The target is a type II toxin-antitoxin system RelE/ParE family toxin from Bacillota.

Target sequence: MYDRNVIWSPVVREKLIHFRTERYTPEETLDFISNFIIETEDLLKNRIIGKTYTEEFGKYKGITRVVIKRFRVYYKVIENDVVILAILFPGEK

Starting minibinder sequence: NKKKKKKNGKKKIKKIIIEAGFEYLKRKILLLYFKRGNVKVSLGEKKEIDKEIAILKMMVKELLAQQ

Folding the sequences together gives this model.
Amino acid sequence: MYDRNVIWSPVVREKLIHFRTERYTPEETLDFISNFIIETEDLLKNRIIGKTYTEEFGKYKGITRVVIKRFRVYYKVIENDVVILAILFPGEK
Amino acid sequence: NKKKKKKNGKKKIKKIIIEAGFEYLKRKILLLYFKRGNVKVSLGEKKEIDKEIAILKMMVKELLAQQ
Repeated sequence: MYDRNVIWSPVVREKLIHFRTERYTPEETLDFISNFIIETEDLLKNRIIGKTYTEEFGKYKGITRVVIKRFRVYYKVIENDVVILAILFPGEK
Repeated sequence: NKKKKKKNGKKKIKKIIIEAGFEYLKRKILLLYFKRGNVKVSLGEKKEIDKEIAILKMMVKELLAQQ
């Protein structure tokens, strides 16, 4: 019933602020990241209805992810908080 | 040629200044989006943040139009 607190870890904030791609102009990149933040918060605050996956191997073993706008968003739920711990851009390992 | 080298140097400096200004504005805008999402932020506070974001986005357009 209650909205969850979506908490962006400092490392994720900096990664998003420094996001650049050859496919977008600077303005397109700003718009894309702005919309990504809004959509991610909306989905995580109101519970994700889409598919999630908990990693079985590697660096993120045991951590849950959801894909939003082609980014892999890794998070943990701690009581009423959804803490975003990492984000992988498309093609990033 | 001294005139050609000086003109190229001025173009490089202008590009650096515009790019630095854009990165500054981009950072301010994205930090406001993170602030906007805080659960303690009221609807009225969100509206004020959205007005601030709109002003900053206009400044981005004006800055980039100088290229």

Every structure and binding outcome here comes from computation rather than experiment.

## Round 1

What happens with F22I and V39Y? Binder Phe22, in helix 1, rests on target Pro26, while binder Val39, in the loop, touches target Asn5.

Prediction: The pair is predicted to diminish binding, so the starting design remains the current lead. Both replacements keep their partners, but binder Lys26 loses its hydrogen bond to the backbone of target Ile17, perhaps because the helix sits differently.

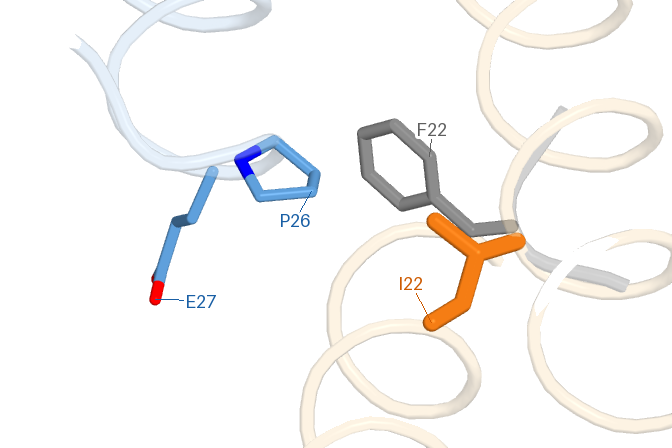
F22I beside target Pro26 and Glu27, with the old side chain in gray, the new one in orange and target residues in blue. Only one of the repeated predictions is pictured each time, with dashes for its possible hydrogen bonds; the discussion ignores those that don't recur across predictions.

## Round 2

What if the same binder residues, touching target Pro26 and Asn5, instead undergo F22Y and V39N?

Prediction: Predicted affinity rises, and both mutations enter the current lead. Binder Tyr22 stays against target Pro26 and adds a hydrogen bond to its backbone. Binder Asn39 hydrogen-bonds to target Lys45 and the backbone of target Asp3 and Arg4, while its own backbone bonds to target Asn5. Either mutation may help by adding polar pairing without sacrificing packing.

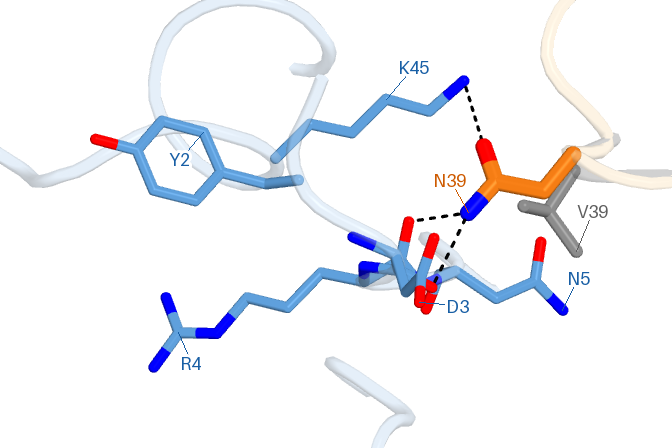
V39N among target Asp3, Arg4, Asn5 and Lys45.

## Round 3

How does helix 1 respond to Y22L and R27L? Binder Tyr22 engages target Pro26, and binder Arg27 forms a salt bridge with target Glu14 while leaning on target Ile17.

Prediction: The calculation strongly disfavors the pair, and it is dropped. No reliable bound arrangement emerges. Leucine can supply neither the hydrogen bond nor the salt bridge, which may explain the loss.

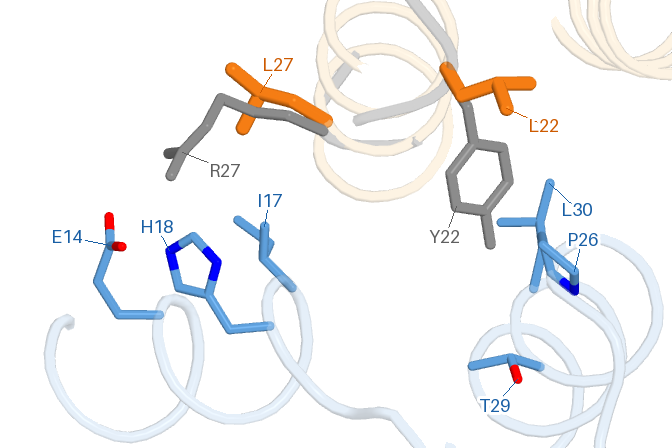
R27L and Y22L near target Glu14, Ile17 and Pro26.

## Round 4

What follows from Y22R and L30V? Binder Tyr22 sits on target Pro26, and binder Leu30, also in helix 1, nestles against the target's Ile17, Leu30 and Ile33.

Prediction: Predicted affinity falls steeply, leaving the current lead in place. The binder's position becomes uncertain. Valine may be too short for this hydrophobic patch, and arginine may be a poor substitute for a ring against proline.

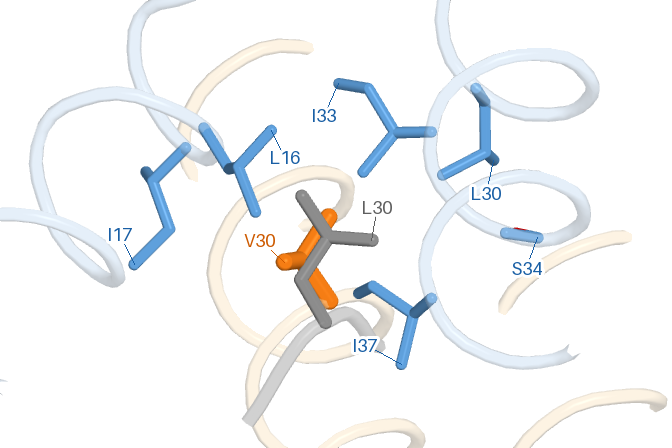
L30V facing target Ile17, Leu30 and Ile33.

## Round 5

What do E23R and K57R do? Binder Glu23, in helix 1, forms a salt bridge with target Arg20; binder Lys57, in helix 2, only grazes target Asp31 and Ser34.

Prediction: The predicted effect is about neutral, and neither mutation is kept. Binder Arg23 has no lasting partner, while binder Arg57 forms a salt bridge with target Asp31, hydrogen-bonds to target Ser34 and touches target Leu30. A gain on one helix may offset a loss on the other.

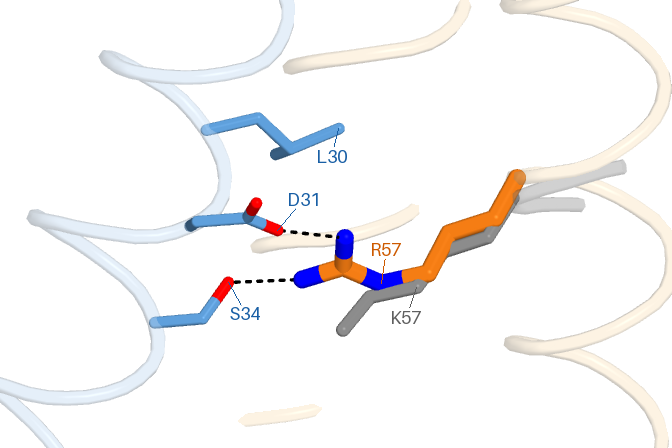
K57R alongside target Leu30, Asp31 and Ser34.

## Round 6

How do F34D and G37R fare toward the end of helix 1? Binder Phe34 fits against target Trp8, Arg13, Leu16 and Ile37, and the backbone of binder Gly37 hydrogen-bonds to target Lys45.

Prediction: Together they are predicted to destabilize the complex severely and are discarded. The new contacts cannot be trusted. Aspartate probably suits this largely nonpolar pocket poorly, and arginine could also repel target Lys45.

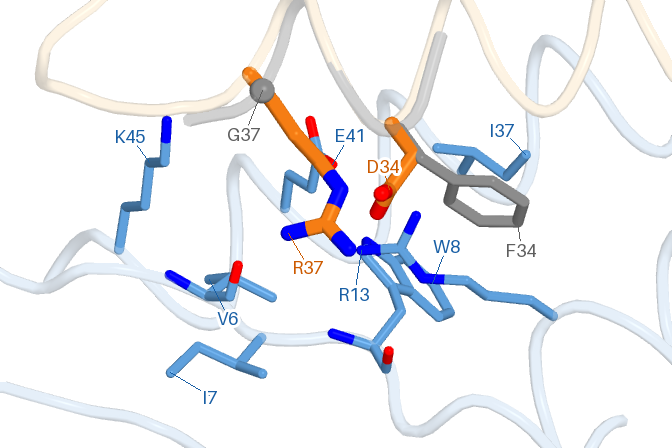
F34D and G37R laid onto the earlier design's pose, near target Trp8, Arg13, Ile37 and Lys45.

## Round 7

What about G37F and L64M? Binder Gly37 bonds to target Lys45 through its backbone, and binder Leu64, in helix 2, touches target Pro26.

Prediction: Predicted affinity is essentially unchanged, and the current lead stands. Binder Phe37 keeps the backbone bond and lies against target Ile38 and Glu41, while binder Met64 meets target Pro26 and Glu27. There seems to be room for a ring at binder position 37, though the added contacts bring no net benefit.

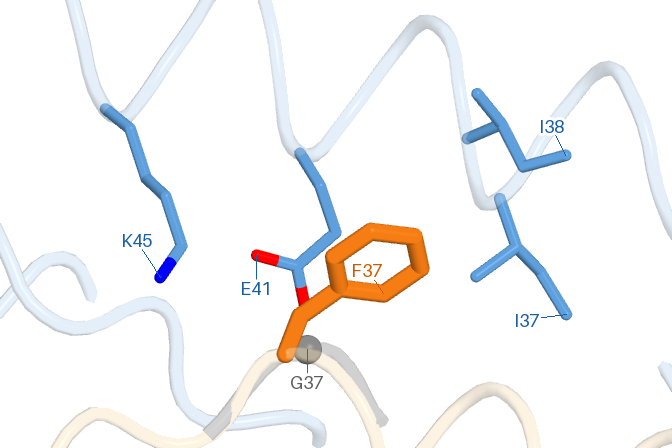
G37F next to target Ile38, Glu41 and Lys45.

## Round 8

What comes of Y22F and F34V? Binder Tyr22 hydrogen-bonds to target Pro26, and binder Phe34 occupies the pocket of target Trp8, Arg13, Leu16 and Ile37.

Prediction: The predicted effect is strongly negative, so both are set aside. Binder Phe22 touches target Pro26 and Leu30 but lacks the bonding hydroxyl. Binder Val34 reaches only target Trp8 and Ile37. The missing bond and the underfilled pocket may both contribute.

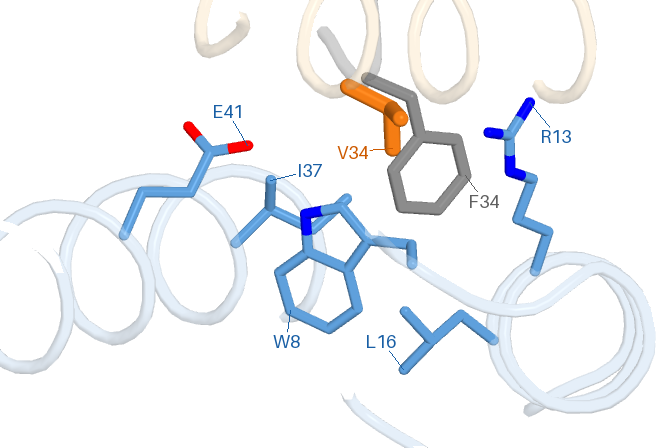
F34V amid target Trp8, Arg13, Leu16 and Ile37.

## Round 9

Where do Y22I and I29M take the design? In helix 1, binder Tyr22 contacts target Pro26, and binder Ile29 contacts target Leu30.

Prediction: These mutations are predicted to diminish binding greatly and are not adopted. The binder cannot be placed with confidence, so no contacts explain the result. Losing tyrosine's ring and hydroxyl is a plausible cause, though the flexible methionine could share responsibility.

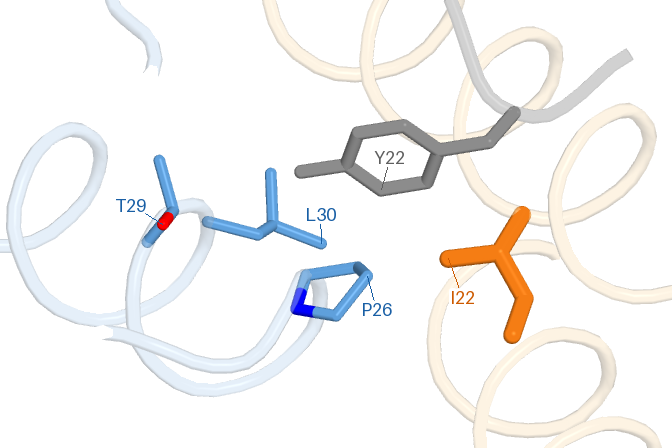
Y22I near target Pro26, Thr29 and Leu30.

## Round 10

What is the effect of Y22E and L30F? Binder Tyr22 lies on target Pro26, and binder Leu30 meets the target's Ile17, Leu30 and Ile33.

Prediction: Predicted affinity falls sharply, and the current lead is retained. Binder Phe30 additionally reaches target Leu16 and Ile37, but binder Glu22 hardly meets target Pro26. Binder Glu23 also loses its salt bridge to target Arg20, and binder Lys26 its bond to the backbone of target Phe19. The missing tyrosine may be costly, or the bulkier Phe30 may displace the binder helix.

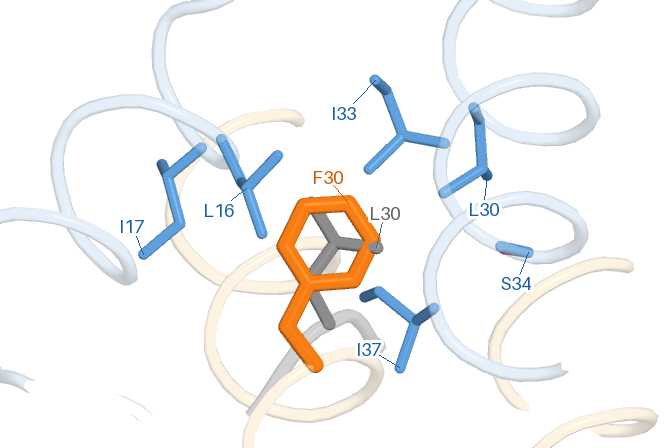
L30F surrounded by target Leu16, Ile17, Leu30, Ile33 and Ile37.

## Round 11

How do L30Q and G37L compare with the current lead? Binder Leu30 covers the patch around target Ile17 and Ile33, and binder Gly37 makes a backbone bond to target Lys45.

Prediction: The pair is heavily disfavored by the calculation and goes no further. No dependable docking is found. Burying glutamine's amide among hydrophobic side chains is probably expensive, although the effect of G37L cannot be separated out.

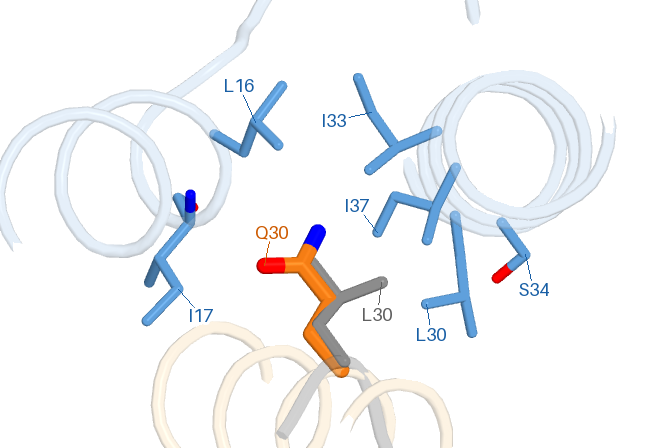
L30Q opposite target Ile17, Leu30 and Ile33.

## Round 12

What if G37N and K57N introduce asparagine on both helices? Binder Gly37 bonds to target Lys45, while binder Lys57 just brushes target Asp31 and Ser34.

Prediction: This combination is predicted to destabilize the complex greatly, and it is rejected. Binder Asn37 touches target Glu41 but loses the bond to target Lys45, and binder Asn39 loses its backbone bond to target Asn5. Binder Asn57 scarcely reaches target Leu30. The pattern suggests a disturbed junction between helix 1 and the loop.

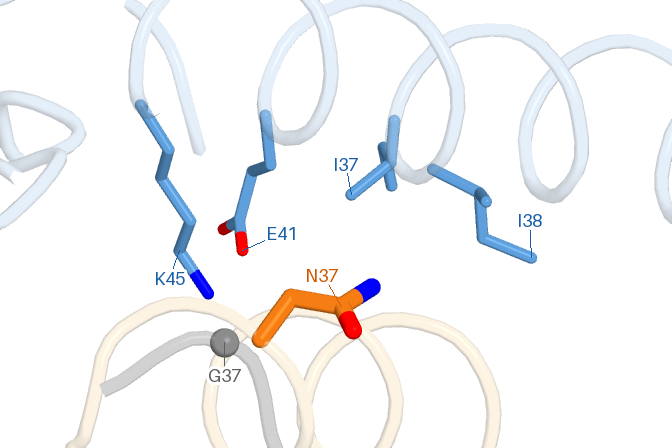
G37N beside target Glu41 and Lys45.

## Round 13

What results from R27W and F34L? Binder Arg27 pairs with target Glu14 and touches target Ile17; binder Phe34 sits in the pocket by target Trp8.

Prediction: The predicted effect is large and negative, so neither is carried forward. The bound geometry is unresolved. Tryptophan cannot replace the salt bridge, and leucine may cover less of the pocket than a flat ring does.

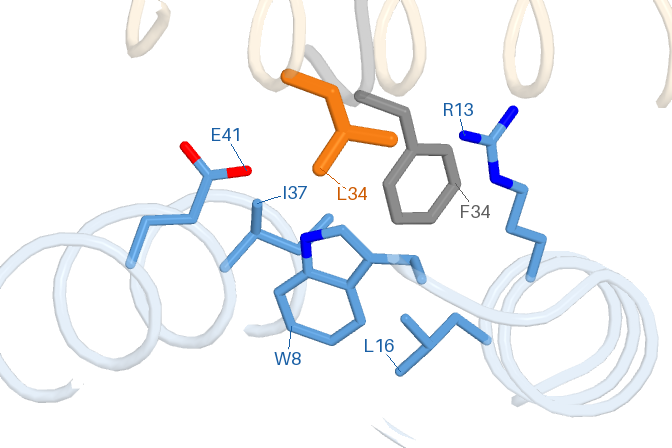
F34L with target Trp8, Arg13, Leu16 and Ile37.

## Round 14

How does the design take Y33M and N39V? Binder Tyr33, in helix 1, lies along target Ser34, Ile37 and Ile38, and binder Asn39 bonds to target Asp3, Arg4, Asn5 and Lys45.

Prediction: Predicted affinity holds roughly steady, and the current lead stays. Binder Met33 covers the same residues as tyrosine, while binder Val39 keeps only the packing and backbone bond with target Asn5. Asparagine's extra bonds may therefore be dispensable, hinting that F22Y mattered more in round 2, unless methionine compensates here.

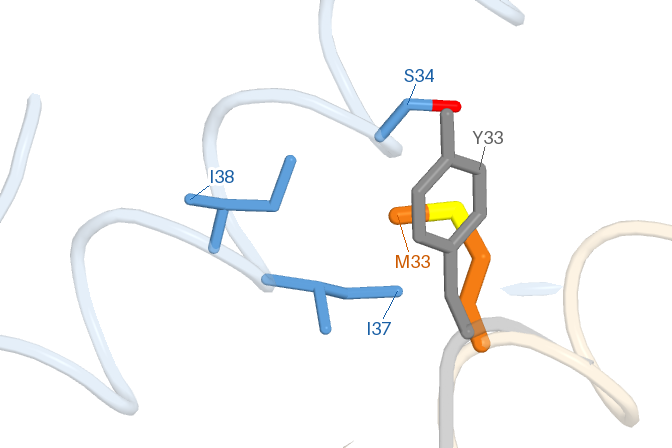
Y33M along target Ser34, Ile37 and Ile38.

## Round 15

What do K26F and F34W change? Binder Lys26, in helix 1, hydrogen-bonds to the backbone of target Ile17 and Phe19, and binder Phe34 contacts target Trp8, Arg13, Leu16 and Ile37.

Prediction: The pair is predicted to boost binding, and both mutations join the current lead. Binder Phe26 trades the hydrogen bonds for packing against target Ile17, Arg20, Thr29, Leu30 and Ile33. Binder Trp34 keeps the pocket contacts and adds target Ile17. Both rings probably bury more nonpolar surface, but their separate contributions are unknown.

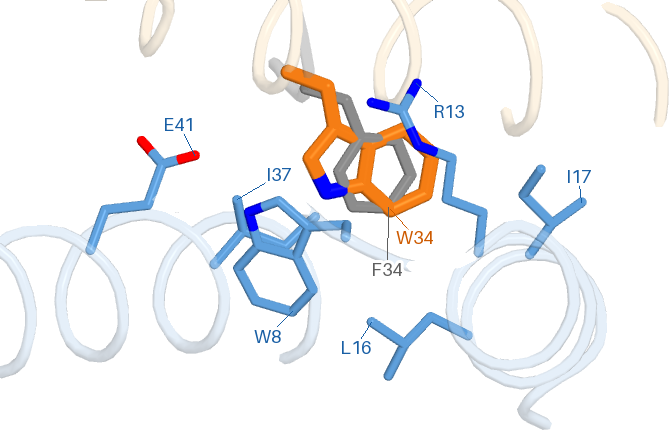
F34W among target Trp8, Arg13, Leu16, Ile17 and Ile37.

## Round 16

What happens with R27K and V60A? Binder Arg27 engages target Glu14 and Ile17, and binder Val60, in helix 2, rests against target Leu30.

Prediction: Predicted affinity falls, and the pair is dropped. Binder Lys27 still touches target Ile17 but forms no salt bridge despite its charge, and binder Ala60 is almost out of reach of target Leu30. Either replacement may simply be too short.

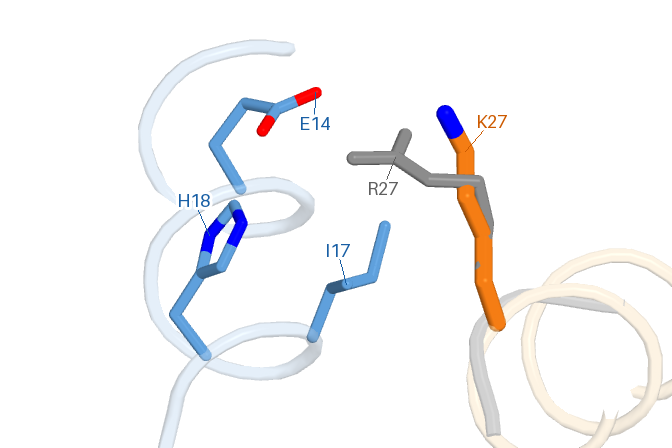
R27K near target Glu14, Ile17 and His18.

## Round 17

How do R27H and W34I fare? Binder Arg27 forms the salt bridge to target Glu14, and binder Trp34 spans target Trp8, Arg13, Leu16, Ile17 and Ile37.

Prediction: The calculation disfavors them by a wide margin, leaving the current lead intact. Binder His27 retains only target Ile17, and binder Ile34 only target Trp8 and Arg13. New polar contacts elsewhere, including a salt bridge from binder Glu19 to target Arg20, apparently cannot make up for these losses.

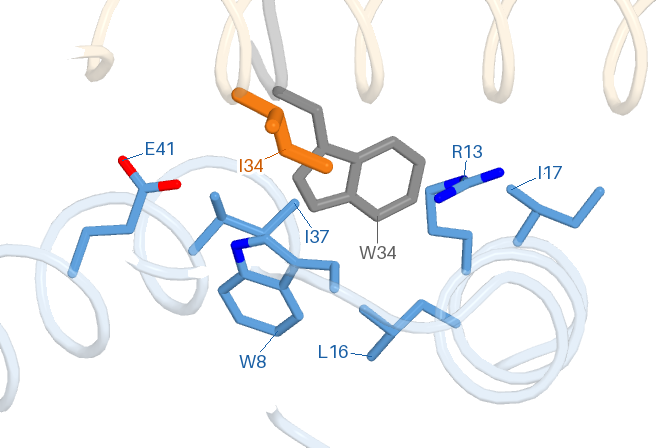
W34I facing target Trp8, Arg13, Leu16, Ile17 and Ile37.

## Round 18

What follows from F26W and V60L? Binder Phe26 lies among target Ile17, Arg20, Thr29, Leu30 and Ile33, and binder Val60 also touches target Leu30.

Prediction: The mutations are predicted to diminish binding sharply and are not kept. Binder Trp26 hydrogen-bonds to the backbone of target Leu16 and Ile17 but leaves target Arg20, while binder Leu60 only skims target Leu30. Binder Tyr22 loses its hydrogen bond and binder Glu23 its salt bridge, suggesting that the added bulk shifts the interface.

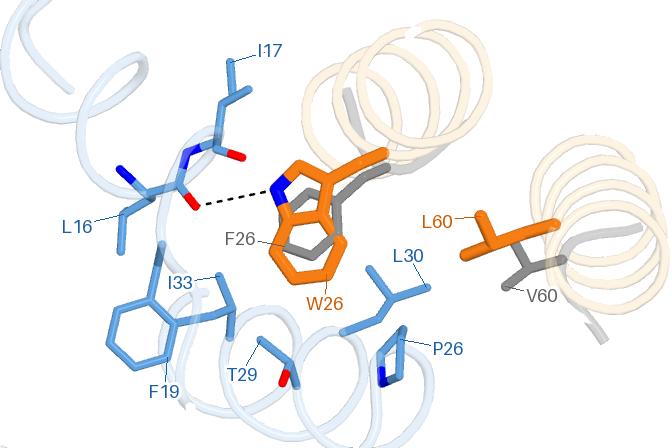
F26W and V60L with target Leu16, Ile17, Thr29, Leu30 and Ile33.

## The resulting design

The best design carries F22Y, K26F, F34W and V39N. Its predicted affinity is far above that of the starting design, and its interface is modelled with confidence.

Final sequence: NKKKKKKNGKKKIKKIIIEAGYEYLFRKILLLYWKRGNNKVSLGEKKEIDKEIAILKMMVKELLAQQ

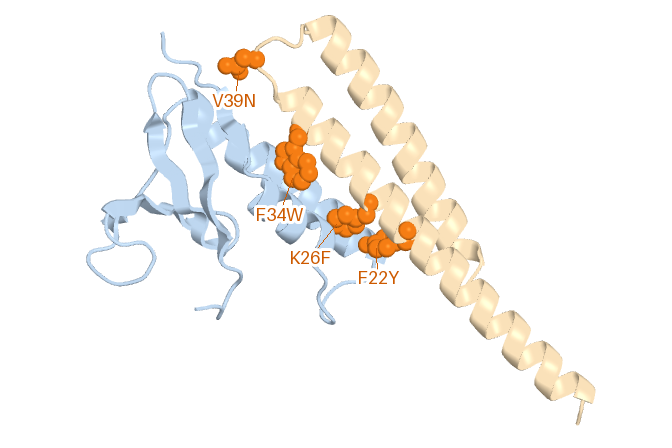
The whole complex, with the target in pale blue, the binder in pale orange and the side chains from F22Y, K26F, F34W and V39N as orange spheres.

## What does this target want from a binder?

The predictions favor a helix with an aromatic and hydrophobic face, edged by polar contacts. Because mutations come in pairs, each single-position preference is an inference.

Binder positions 22, 26, 30 and 34 appear to carry the interface. The favored side chains are tyrosine at 22, to pack against and hydrogen-bond to target Pro26; phenylalanine at 26 and leucine at 30, to cover target Ile17 and Ile33; and a large aromatic ring at 34, tryptophan in the best design, for the pocket by target Trp8. Around these, the predictions favor binder Arg27 reaching target Glu14, binder Val60 against target Leu30, and a loop whose backbone bonds to target Asn5.

Disfavored variants include those that replace binder Tyr22 or Arg27, put a smaller, nonaromatic residue at 34, place valine, glutamine or phenylalanine at 30, or enlarge 26 and 60 together. Binder positions 23, 33, 39, 57 and 64 each accept some change. Binder position 37 tolerates phenylalanine, but variants with arginine, leucine or asparagine there are strongly disfavored. Added contacts alone do not raise predicted affinity; they seem to help only when the existing anchors stay in place.